A glutamate sits on one helix of this target, an ArsR family transcriptional regulator from the Terrabacteria group, with its negative charge set among greasy leucine, valine and methionine side chains. A binder that settles here meets both kinds of chemistry at once. Ours is a 115-residue nanobody, followed through a ranked series of variants, each made from the best design so far and compared with it. The structures and the effects on binding are a computer's educated guesses, and none has been measured.

Target sequence: MDTTTFSALAEPNRLQIVELLMGGPLSVGDIAEQLSLKQPQASKHLRVLLEAGLVEVQAEANRRHYGLRMEPLREMDEWLDSYRRIWNERYDNLDRYLAFLQSDPKDNH

Starting nanobody: QLQLVESGGGLVQAGGSMRLSCAASWNIELYTMGWHRQAPGKQRELVAKIYDDETDYADSVKGRFTISRDNTKNTVYLQMNSLKVEDTAVYYCAAVHPLLLSEHWGQGTQVTVSS

The two are predicted to dock like this:
């Protein structure tokens, strides 16, 4: 497990870029627009992701598109597999917690 | 935009079967996918979840419901057999990745089981 992957993902905008690219390759302009970032900010984040091996450049006509490389994410998920039981408990409890927060006024002190 | 769209709900007789589908607009390979339901006046509850090839079920549906996924279509299914009136609810598809801090929900599909 390469700690470079964790470092590249330890930033909210880069997490959002990675998830956005799960839908397919995008240009820097598309990423900036969808995430409400200035293009220099999006380019800087993409450079970090590129250097970490999380994205790759895909040529298309006169535009650069960035695509997600899945292998590092799969490796990270395998590394976290020992924690999957804890994650599953949080997933199961999310519905109960959300329902609790949305219940009658006695829960909103 | 990343979307989950449920389909396949409707009216069914008790003892019958129904299959729900949840189509995602993105690669859900690394997500924990799940079906939740909310009956009138009740809290939303987890029905089934799947990560990779590992499945888990609420006790109330074990042996009757089967969750499955087709990553080539980015689609998750819930096969519901031996349906009971108690299974009547709005069924929601969810996609969760705790590391990406992501949680996505569909709009829900109504399942009504008549006696």
């Amino acid at each position: 497990m390469d700690t470079t992957t964790f470092s590249a993902l330890a930033e909210p905008n880069r997490l959002q870029i990675v998830e956005l690219l799960m839908g397919g390759p995008l240009s820097v302009g598309d990423i900036a627009e969808q995430l409400s970032l200035k293009q220099p900010q999006a380019s800087k984040h993409l450079r970090v992701l590129l250097e970490a091996g999380l994205v790759e450049v895909q040529a298309e006509a006169n535009r650069r598109h960035y695509g997600l490389r899945m292998e590092p994410l799969r490796e990270m998920d395998e590394w976290l597999d020992s924690y999957r039981r804890i994650w599953n408990e949080r997933y199961d409890n999310l519905d109960r917690y959300l329902a609790f927060l949305q219940s009658d006024p006695k829960d909103n002190h | 935009q990343l979307q989950l769209v449920e389909s396949g709900g409707g009216l069914v007789q008790a003892g019958g079967s129904m299959r729900l589908s949840c189509a995602a607009s993105w690669n859900i390979e690394l997500y924990t996918m799940g079906w939740h339901r909310q009956a009138p006046g009740k809290q939303r509850e987890l029905v089934a979840k799947i990560y990779d090839d590992e499945t888990d079920y609420a006790d109330s549906v074990k042996g009757r419901f089967t969750i499955s996924r087709d990553n080539t279509k980015n689609t998750v299914y819930l096969q519901m057999n031996s349906l009971k009136v108690e299974d009547t609810a709005v069924y929601y598809c969810a996609a969760v990745h705790p590391l990406l801090l992501s949680e996505h929900w569909g709009q829900g599909t109504q399942v009504t089981v008549s006696s």

Numbering runs sequentially along each chain, without an antibody scheme, and that glutamate is the target's Glu19. In the starting model, the nanobody's CDR1 and CDR3 loops gather around it, while CDR2 reaches the target's Asp77 and Arg84. Part of the framework lies against the target's Tyr91, Asp92 and Asp95.

## S102R

The binder's Ser102, in CDR3, hydrogen-bonds to the target's Glu19. Is S102R worth making?

Prediction: Probably not; binding is expected to fall.

The variant has no reliable modelled pose. Arginine could pair with glutamate in principle, but it may be too long for a spot where serine already reaches.

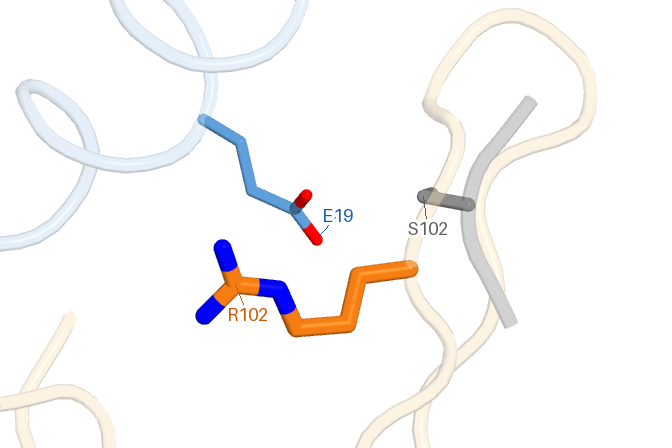
S102R beside the target's Glu19, with the old side chain in gray, the new one in orange and the target residue in blue. Here and below, any dashes link polar atoms that lie close in one sampled model; only those that persist from model to model count as bonds in the text.

## S102K

Lysine offers a slimmer positive side chain in place of the same serine and its hydrogen bond to the target's Glu19. Does the S102K variant gain or lose affinity?

Prediction: It loses a great deal of affinity.

Again no dependable pose emerges. Opposite charge apparently cannot make up for losing a small, well-placed hydroxyl.

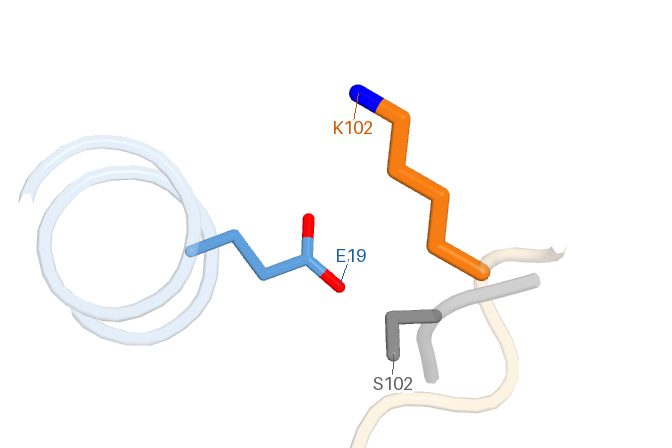
S102K with the target's Glu19.

## H97F

The binder's His97, in CDR3, only grazes the target's Asp77. How does H97F affect the thermodynamic favourability of binding?

Prediction: It goes up, and H97F is carried forward.

Phe97 packs against the target's Met22, while the binder's framework residue Leu46 loses contact with the target's Asp92. A nonpolar ring suits methionine's flexible, sulfur-bearing side chain, so the gain plausibly comes from trading a marginal polar contact for hydrophobic packing.

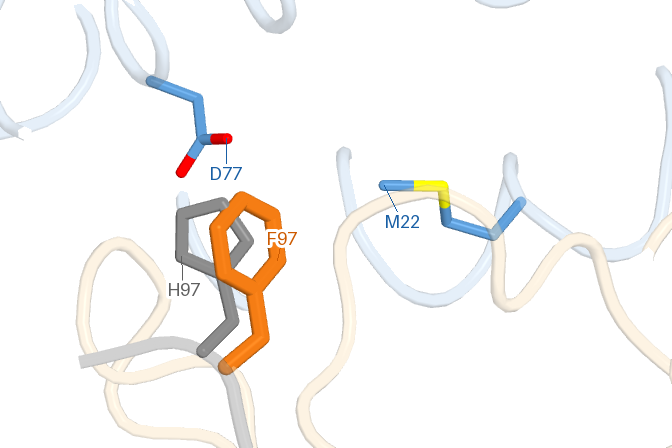
H97F with the target's Met22 and Asp77.

## E29N

In CDR1, the binder's Glu29 lies against the target's Arg74 and forms a salt bridge with it. Is binding gained or reduced with E29N?

Prediction: Reduced, so Glu29 stays.

The shorter, neutral Asn29 finds no lasting partner. Elsewhere, the binder's Phe97 takes over from Leu30 in touching the target's Asp77, and the binder's Leu100 reaches the target's Leu9. These adjustments seem too little to repay the lost salt bridge.

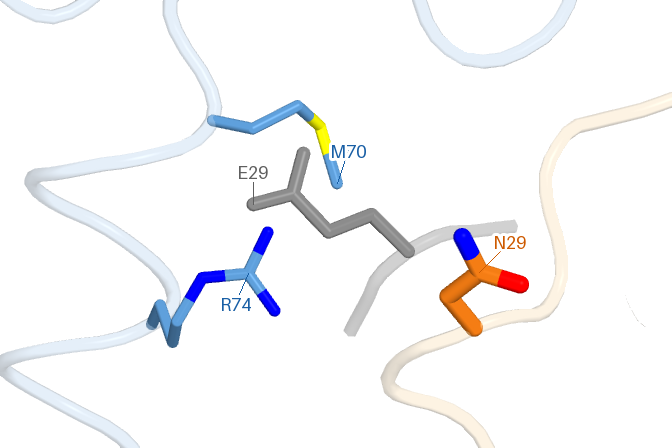
E29N with the target's Met70 and Arg74.

## H104Y

The binder's His104, in CDR3, both rests against the target's Glu19 and hydrogen-bonds to it. True or false: the H104Y variant and the best design so far bind about equally?

Prediction: False; the variant binds far worse.

Its pose is too uncertain to interpret. Tyrosine can also donate a hydrogen bond, but its hydroxyl lies farther from the backbone and may overshoot the carboxylate.

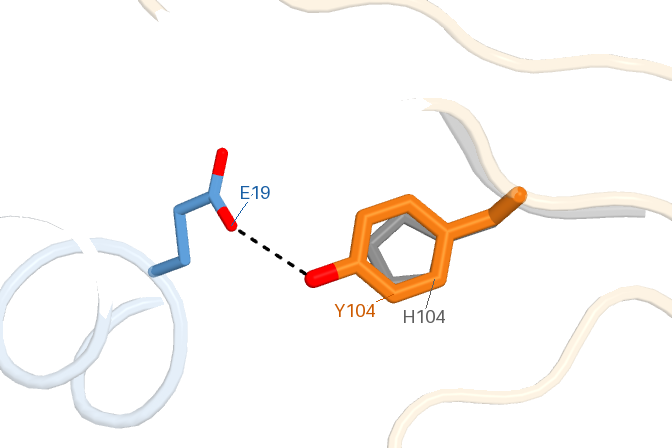
H104Y with the target's Glu19.

## Y31L

The binder's Tyr31, in CDR1, hydrogen-bonds to the target's Glu19 and packs against both that residue and Met22. How would Y31L change engagement with the target?

Prediction: It weakens engagement sharply.

No convincing bound arrangement appears. Leucine keeps some hydrophobic bulk, but it lacks the hydroxyl and flat ring that probably let tyrosine serve a charged neighbour and a greasy one together.

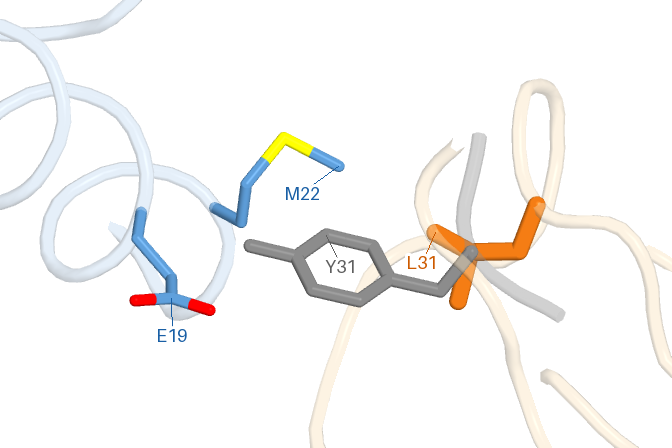
Y31L with the target's Glu19 and Met22.

## P98Y

The binder's Pro98, in CDR3, touches the target's Trp87 in the starting model but has no consistent contact in the best design so far. Is P98Y worth a try?

Prediction: Probably, yes. A gain in binding is expected, and P98Y joins H97F.

Tyr98 has no consistent target contact in this comparison either, so the contacts do not explain the gain. One possibility is that removing proline's backbone constraint lets the loop sit more comfortably.

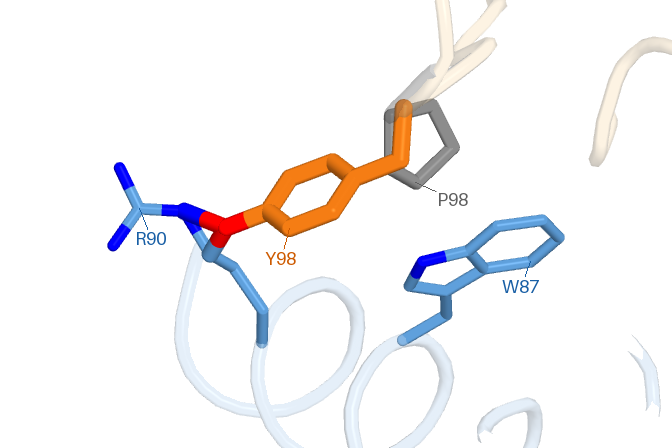
P98Y with the target's Trp87 and Arg90, the old binder laid onto the new pose.

## N27S

The binder's Asn27, in CDR1, makes a backbone-to-backbone hydrogen bond with the target's Met22. Does the N27S variant gain or lose affinity?

Prediction: It loses affinity, and Asn27 is retained.

Ser27 keeps the backbone bond, but the binder's Glu29 no longer packs against the target's Arg74. The asparagine side chain may help shape CDR1 so that its neighbours meet the target properly.

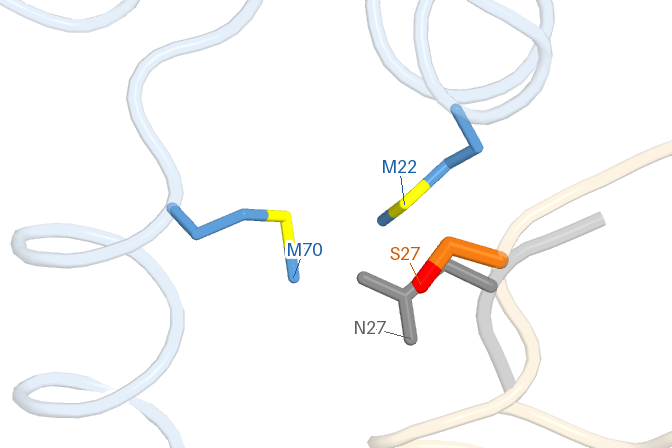
N27S with the target's Met22 and Met70.

## S102K alongside H97F and P98Y

With Phe97 and Tyr98 in the loop, the binder's Ser102 still hydrogen-bonds to the target's Glu19. What does S102K do to the favourability of binding in this setting?

Prediction: It goes down steeply.

Lys102 leans on the target's Glu19 without a hydrogen bond or salt bridge. The binder's Leu100, Leu101 and His104 lose their packing against the target's Val18, Leu15 and Glu19, respectively. This suggests that the long side chain pries CDR3 away from the helix.

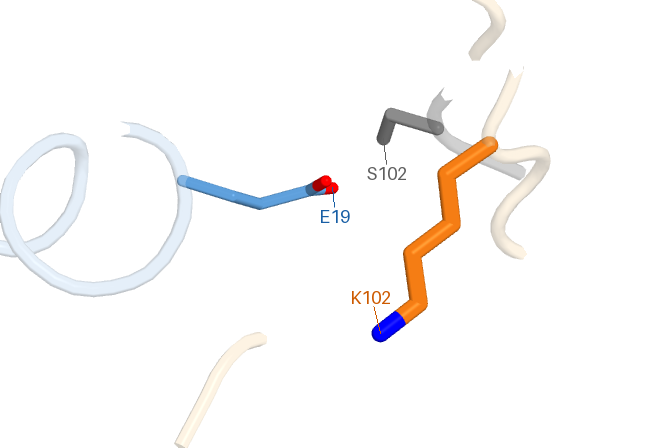
S102K in the design carrying H97F and P98Y, with the target's Glu19.

## V96S

The binder's Val96, in CDR3, meets the target's Tyr91 at the start but by now has no regular partner. Is binding gained or reduced with V96S?

Prediction: Gained, and V96S is kept.

Ser96 has no regular partner on the target either. Farther along the loop, however, Leu99 picks up the target's Asp77 and Leu100 picks up the target's Leu15. The benefit is probably indirect, with a smaller, more polar residue letting CDR3 settle differently.

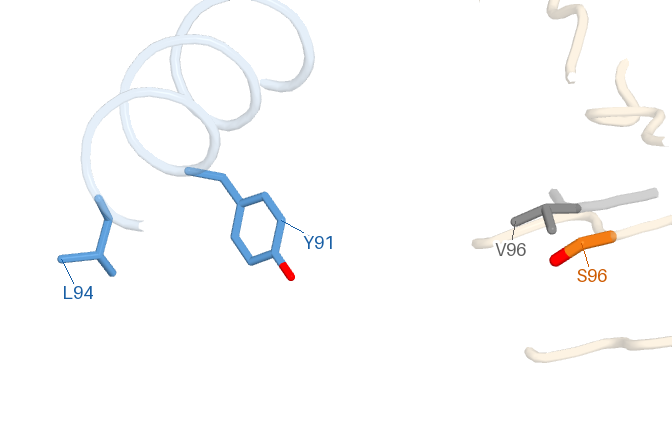
V96S with the target's Tyr91 and Leu94.

## H104Q

H104Q puts a flexible amide in place of the binder's histidine ring, which packs and hydrogen-bonds with the target's Glu19. True or false: this variant binds about as well as the best design so far?

Prediction: False; it binds much worse.

The variant cannot be placed on the target with confidence. Glutamine and tyrosine can both donate hydrogen bonds, so histidine's particular shape and reach are likely what matter.

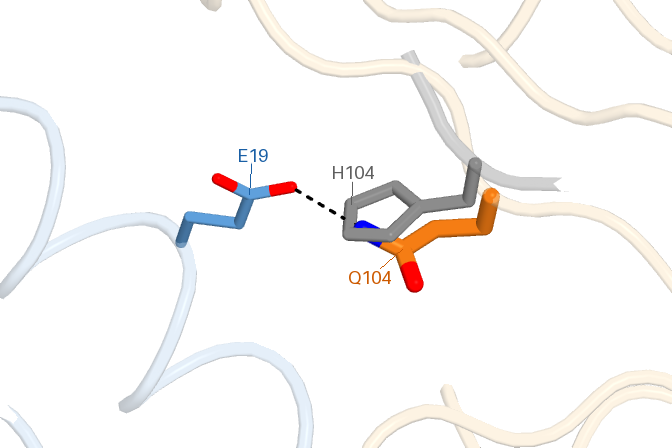
H104Q with the target's Glu19.

## S102L

Leucine brings an uncharged, branched side chain to the spot where the binder's Ser102 hydrogen-bonds to the target's Glu19. How would S102L change engagement?

Prediction: It weakens engagement greatly.

There is no trustworthy pose to inspect. Since leucine, lysine and arginine all fare poorly, positive charge alone is an unlikely culprit. Each adds bulk and removes the hydroxyl, and these variants do not separate the two effects.

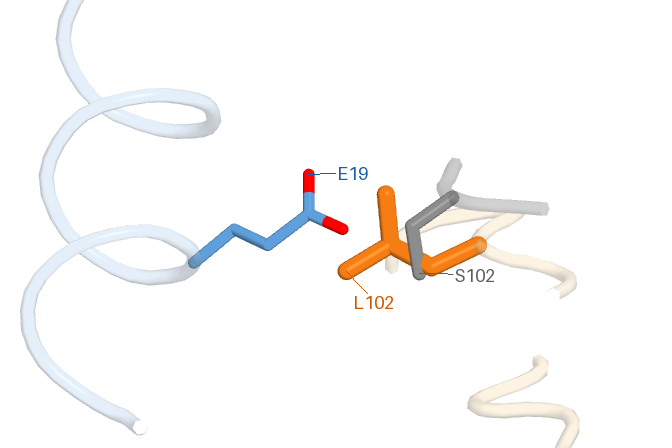
S102L with the target's Glu19.

## L30H

The binder's Leu30, in CDR1, nestles among the target's Met70, Leu73 and Arg74. Is L30H a worthwhile substitution?

Prediction: Probably not; a large drop in binding is expected.

The modelled complex becomes uncertain. Methionine, leucine and the hydrocarbon stem of arginine form a largely nonpolar patch, which presumably offers little to histidine's polar ring.

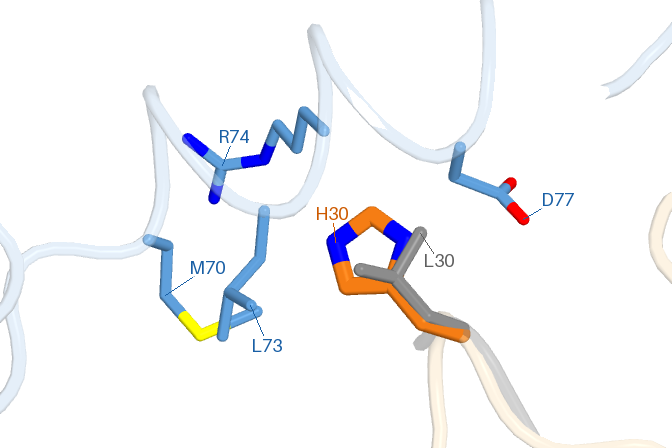
L30H with the target's Met70, Leu73, Arg74 and Asp77, the variant laid onto the earlier design's pose.

## L100V

In CDR3, the binder's Leu100 spans the target's Leu15, Val18 and Glu19. Does the L100V variant gain or lose affinity?

Prediction: It loses affinity, so leucine stays.

Val100 still touches the target's Leu15 and Glu19 but misses Val18. The pose shifts, and the binder's Leu99 parts from the target's Asp77. Valine is also hydrophobic, but it appears too short to fill the same space.

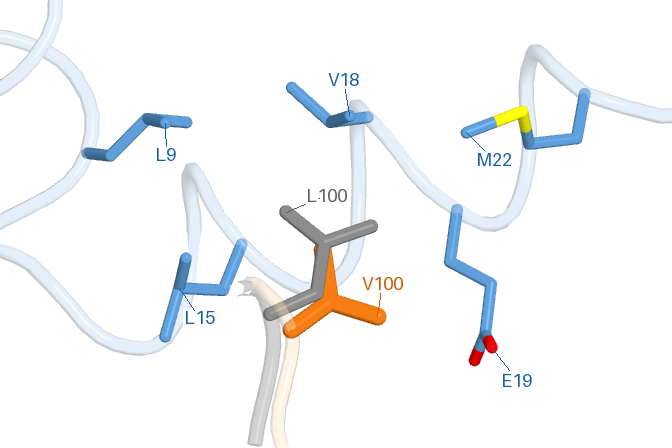
L100V with the target's Leu9, Leu15, Val18, Glu19 and Met22.

## Y51R

The binder's Tyr51, in CDR2, hydrogen-bonds to the target's Asp77 and rests on its Arg84. How is the thermodynamic favourability of binding affected by Y51R?

Prediction: It is essentially unaffected, and the design keeps Tyr51.

Arg51 forms salt bridges with the target's Asp77 and Asp81, but also sits near the like charge of its Arg84. The binder's Leu100 loses touch with the target's Leu15 as well. The gains and costs may roughly cancel.

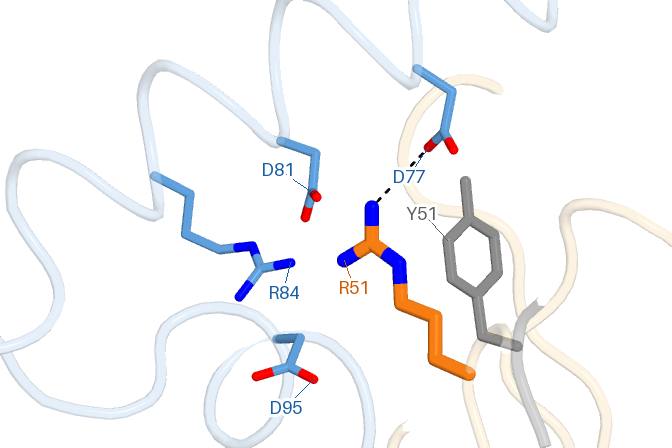
Y51R with the target's Asp77, Asp81, Arg84 and Asp95.

## S102K alongside V96S, H97F and P98Y

The binder now also carries Ser96, and its Ser102 retains the hydrogen bond to the target's Glu19. Is binding gained or reduced with S102K here?

Prediction: Reduced, by a wide margin.

Lys102 hardly brushes the glutamate. The binder's Leu99, Leu100 and Leu101 lose contact with the target's Asp77, Val18 and Leu15, respectively. As before, a poor fit at one position seems to unsettle the neighbouring leucines.

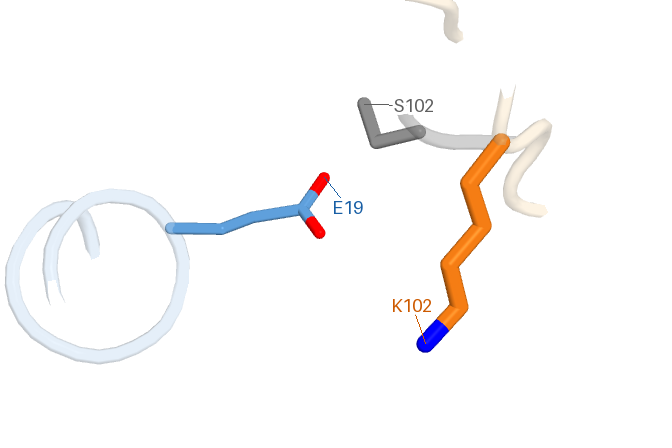
S102K in the design that also carries V96S, with the target's Glu19.

## E29Y

E29Y swaps the binder's Glu29, with its packing and salt bridge to the target's Arg74, for an aromatic residue. True or false: the variant and the best design so far bind about equally?

Prediction: False; the variant binds far worse.

Tyr29 still lies against the target's Arg74, but the salt bridge is gone, and the binder's Leu100 slips off the target's Leu15. Together with E29N, this points to a role for the negative charge, with tyrosine's bulk perhaps adding to the cost.

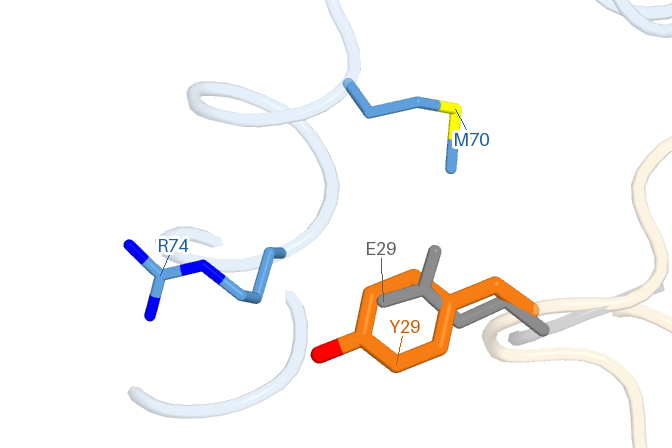
E29Y with the target's Met70 and Arg74.

## What this target wants

The best design overall carries V96S, H97F and P98Y. It is predicted to bind far better than the starting nanobody, and its interface is modelled with confidence.

Final nanobody: QLQLVESGGGLVQAGGSMRLSCAASWNIELYTMGWHRQAPGKQRELVAKIYDDETDYADSVKGRFTISRDNTKNTVYLQMNSLKVEDTAVYYCAASFYLLLSEHWGQGTQVTVSS

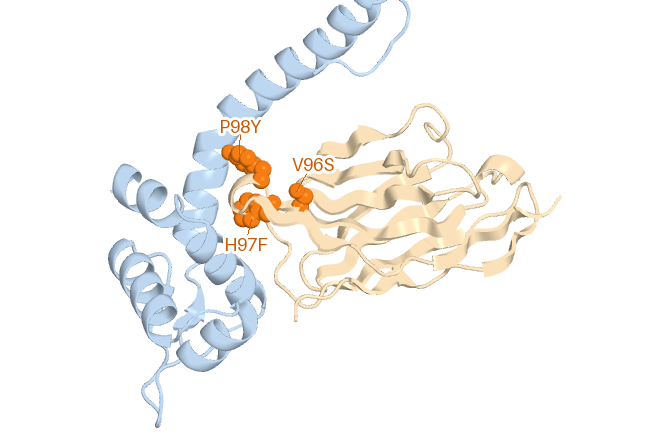
The whole final complex, with the target in pale blue, the binder in pale orange and the side chains that differ from the start as orange spheres.

In this final model, the binder's Tyr98 does pack against the target's Leu80 and Arg84. The framework's early contacts around the target's Tyr91 and Asp95 are absent.

Above all, the predictions favor closely fitted hydrogen bonding around the target's Glu19, supplied by the binder's Tyr31, small Ser102 and His104. Around that centre they favor nonpolar side chains with enough reach: Phe97 against the target's Met22, Leu100 across its Leu15 and Val18, and Leu30 in its Met70 and Leu73 patch. They also prefer an acidic binder residue at position 29, facing the target's Arg74. The binder's Asn27, Ser96 and Tyr98 may help partly through loop shape, while position 51 accepts tyrosine or arginine about equally.

The predictions argue against shortening the binder's Leu100, making Leu30 polar, neutralizing Glu29, or exchanging Tyr31 or His104 for a rough chemical match. They also disfavor every larger side chain tried at position 102, even those whose positive charge looks like a natural partner for the target's glutamate.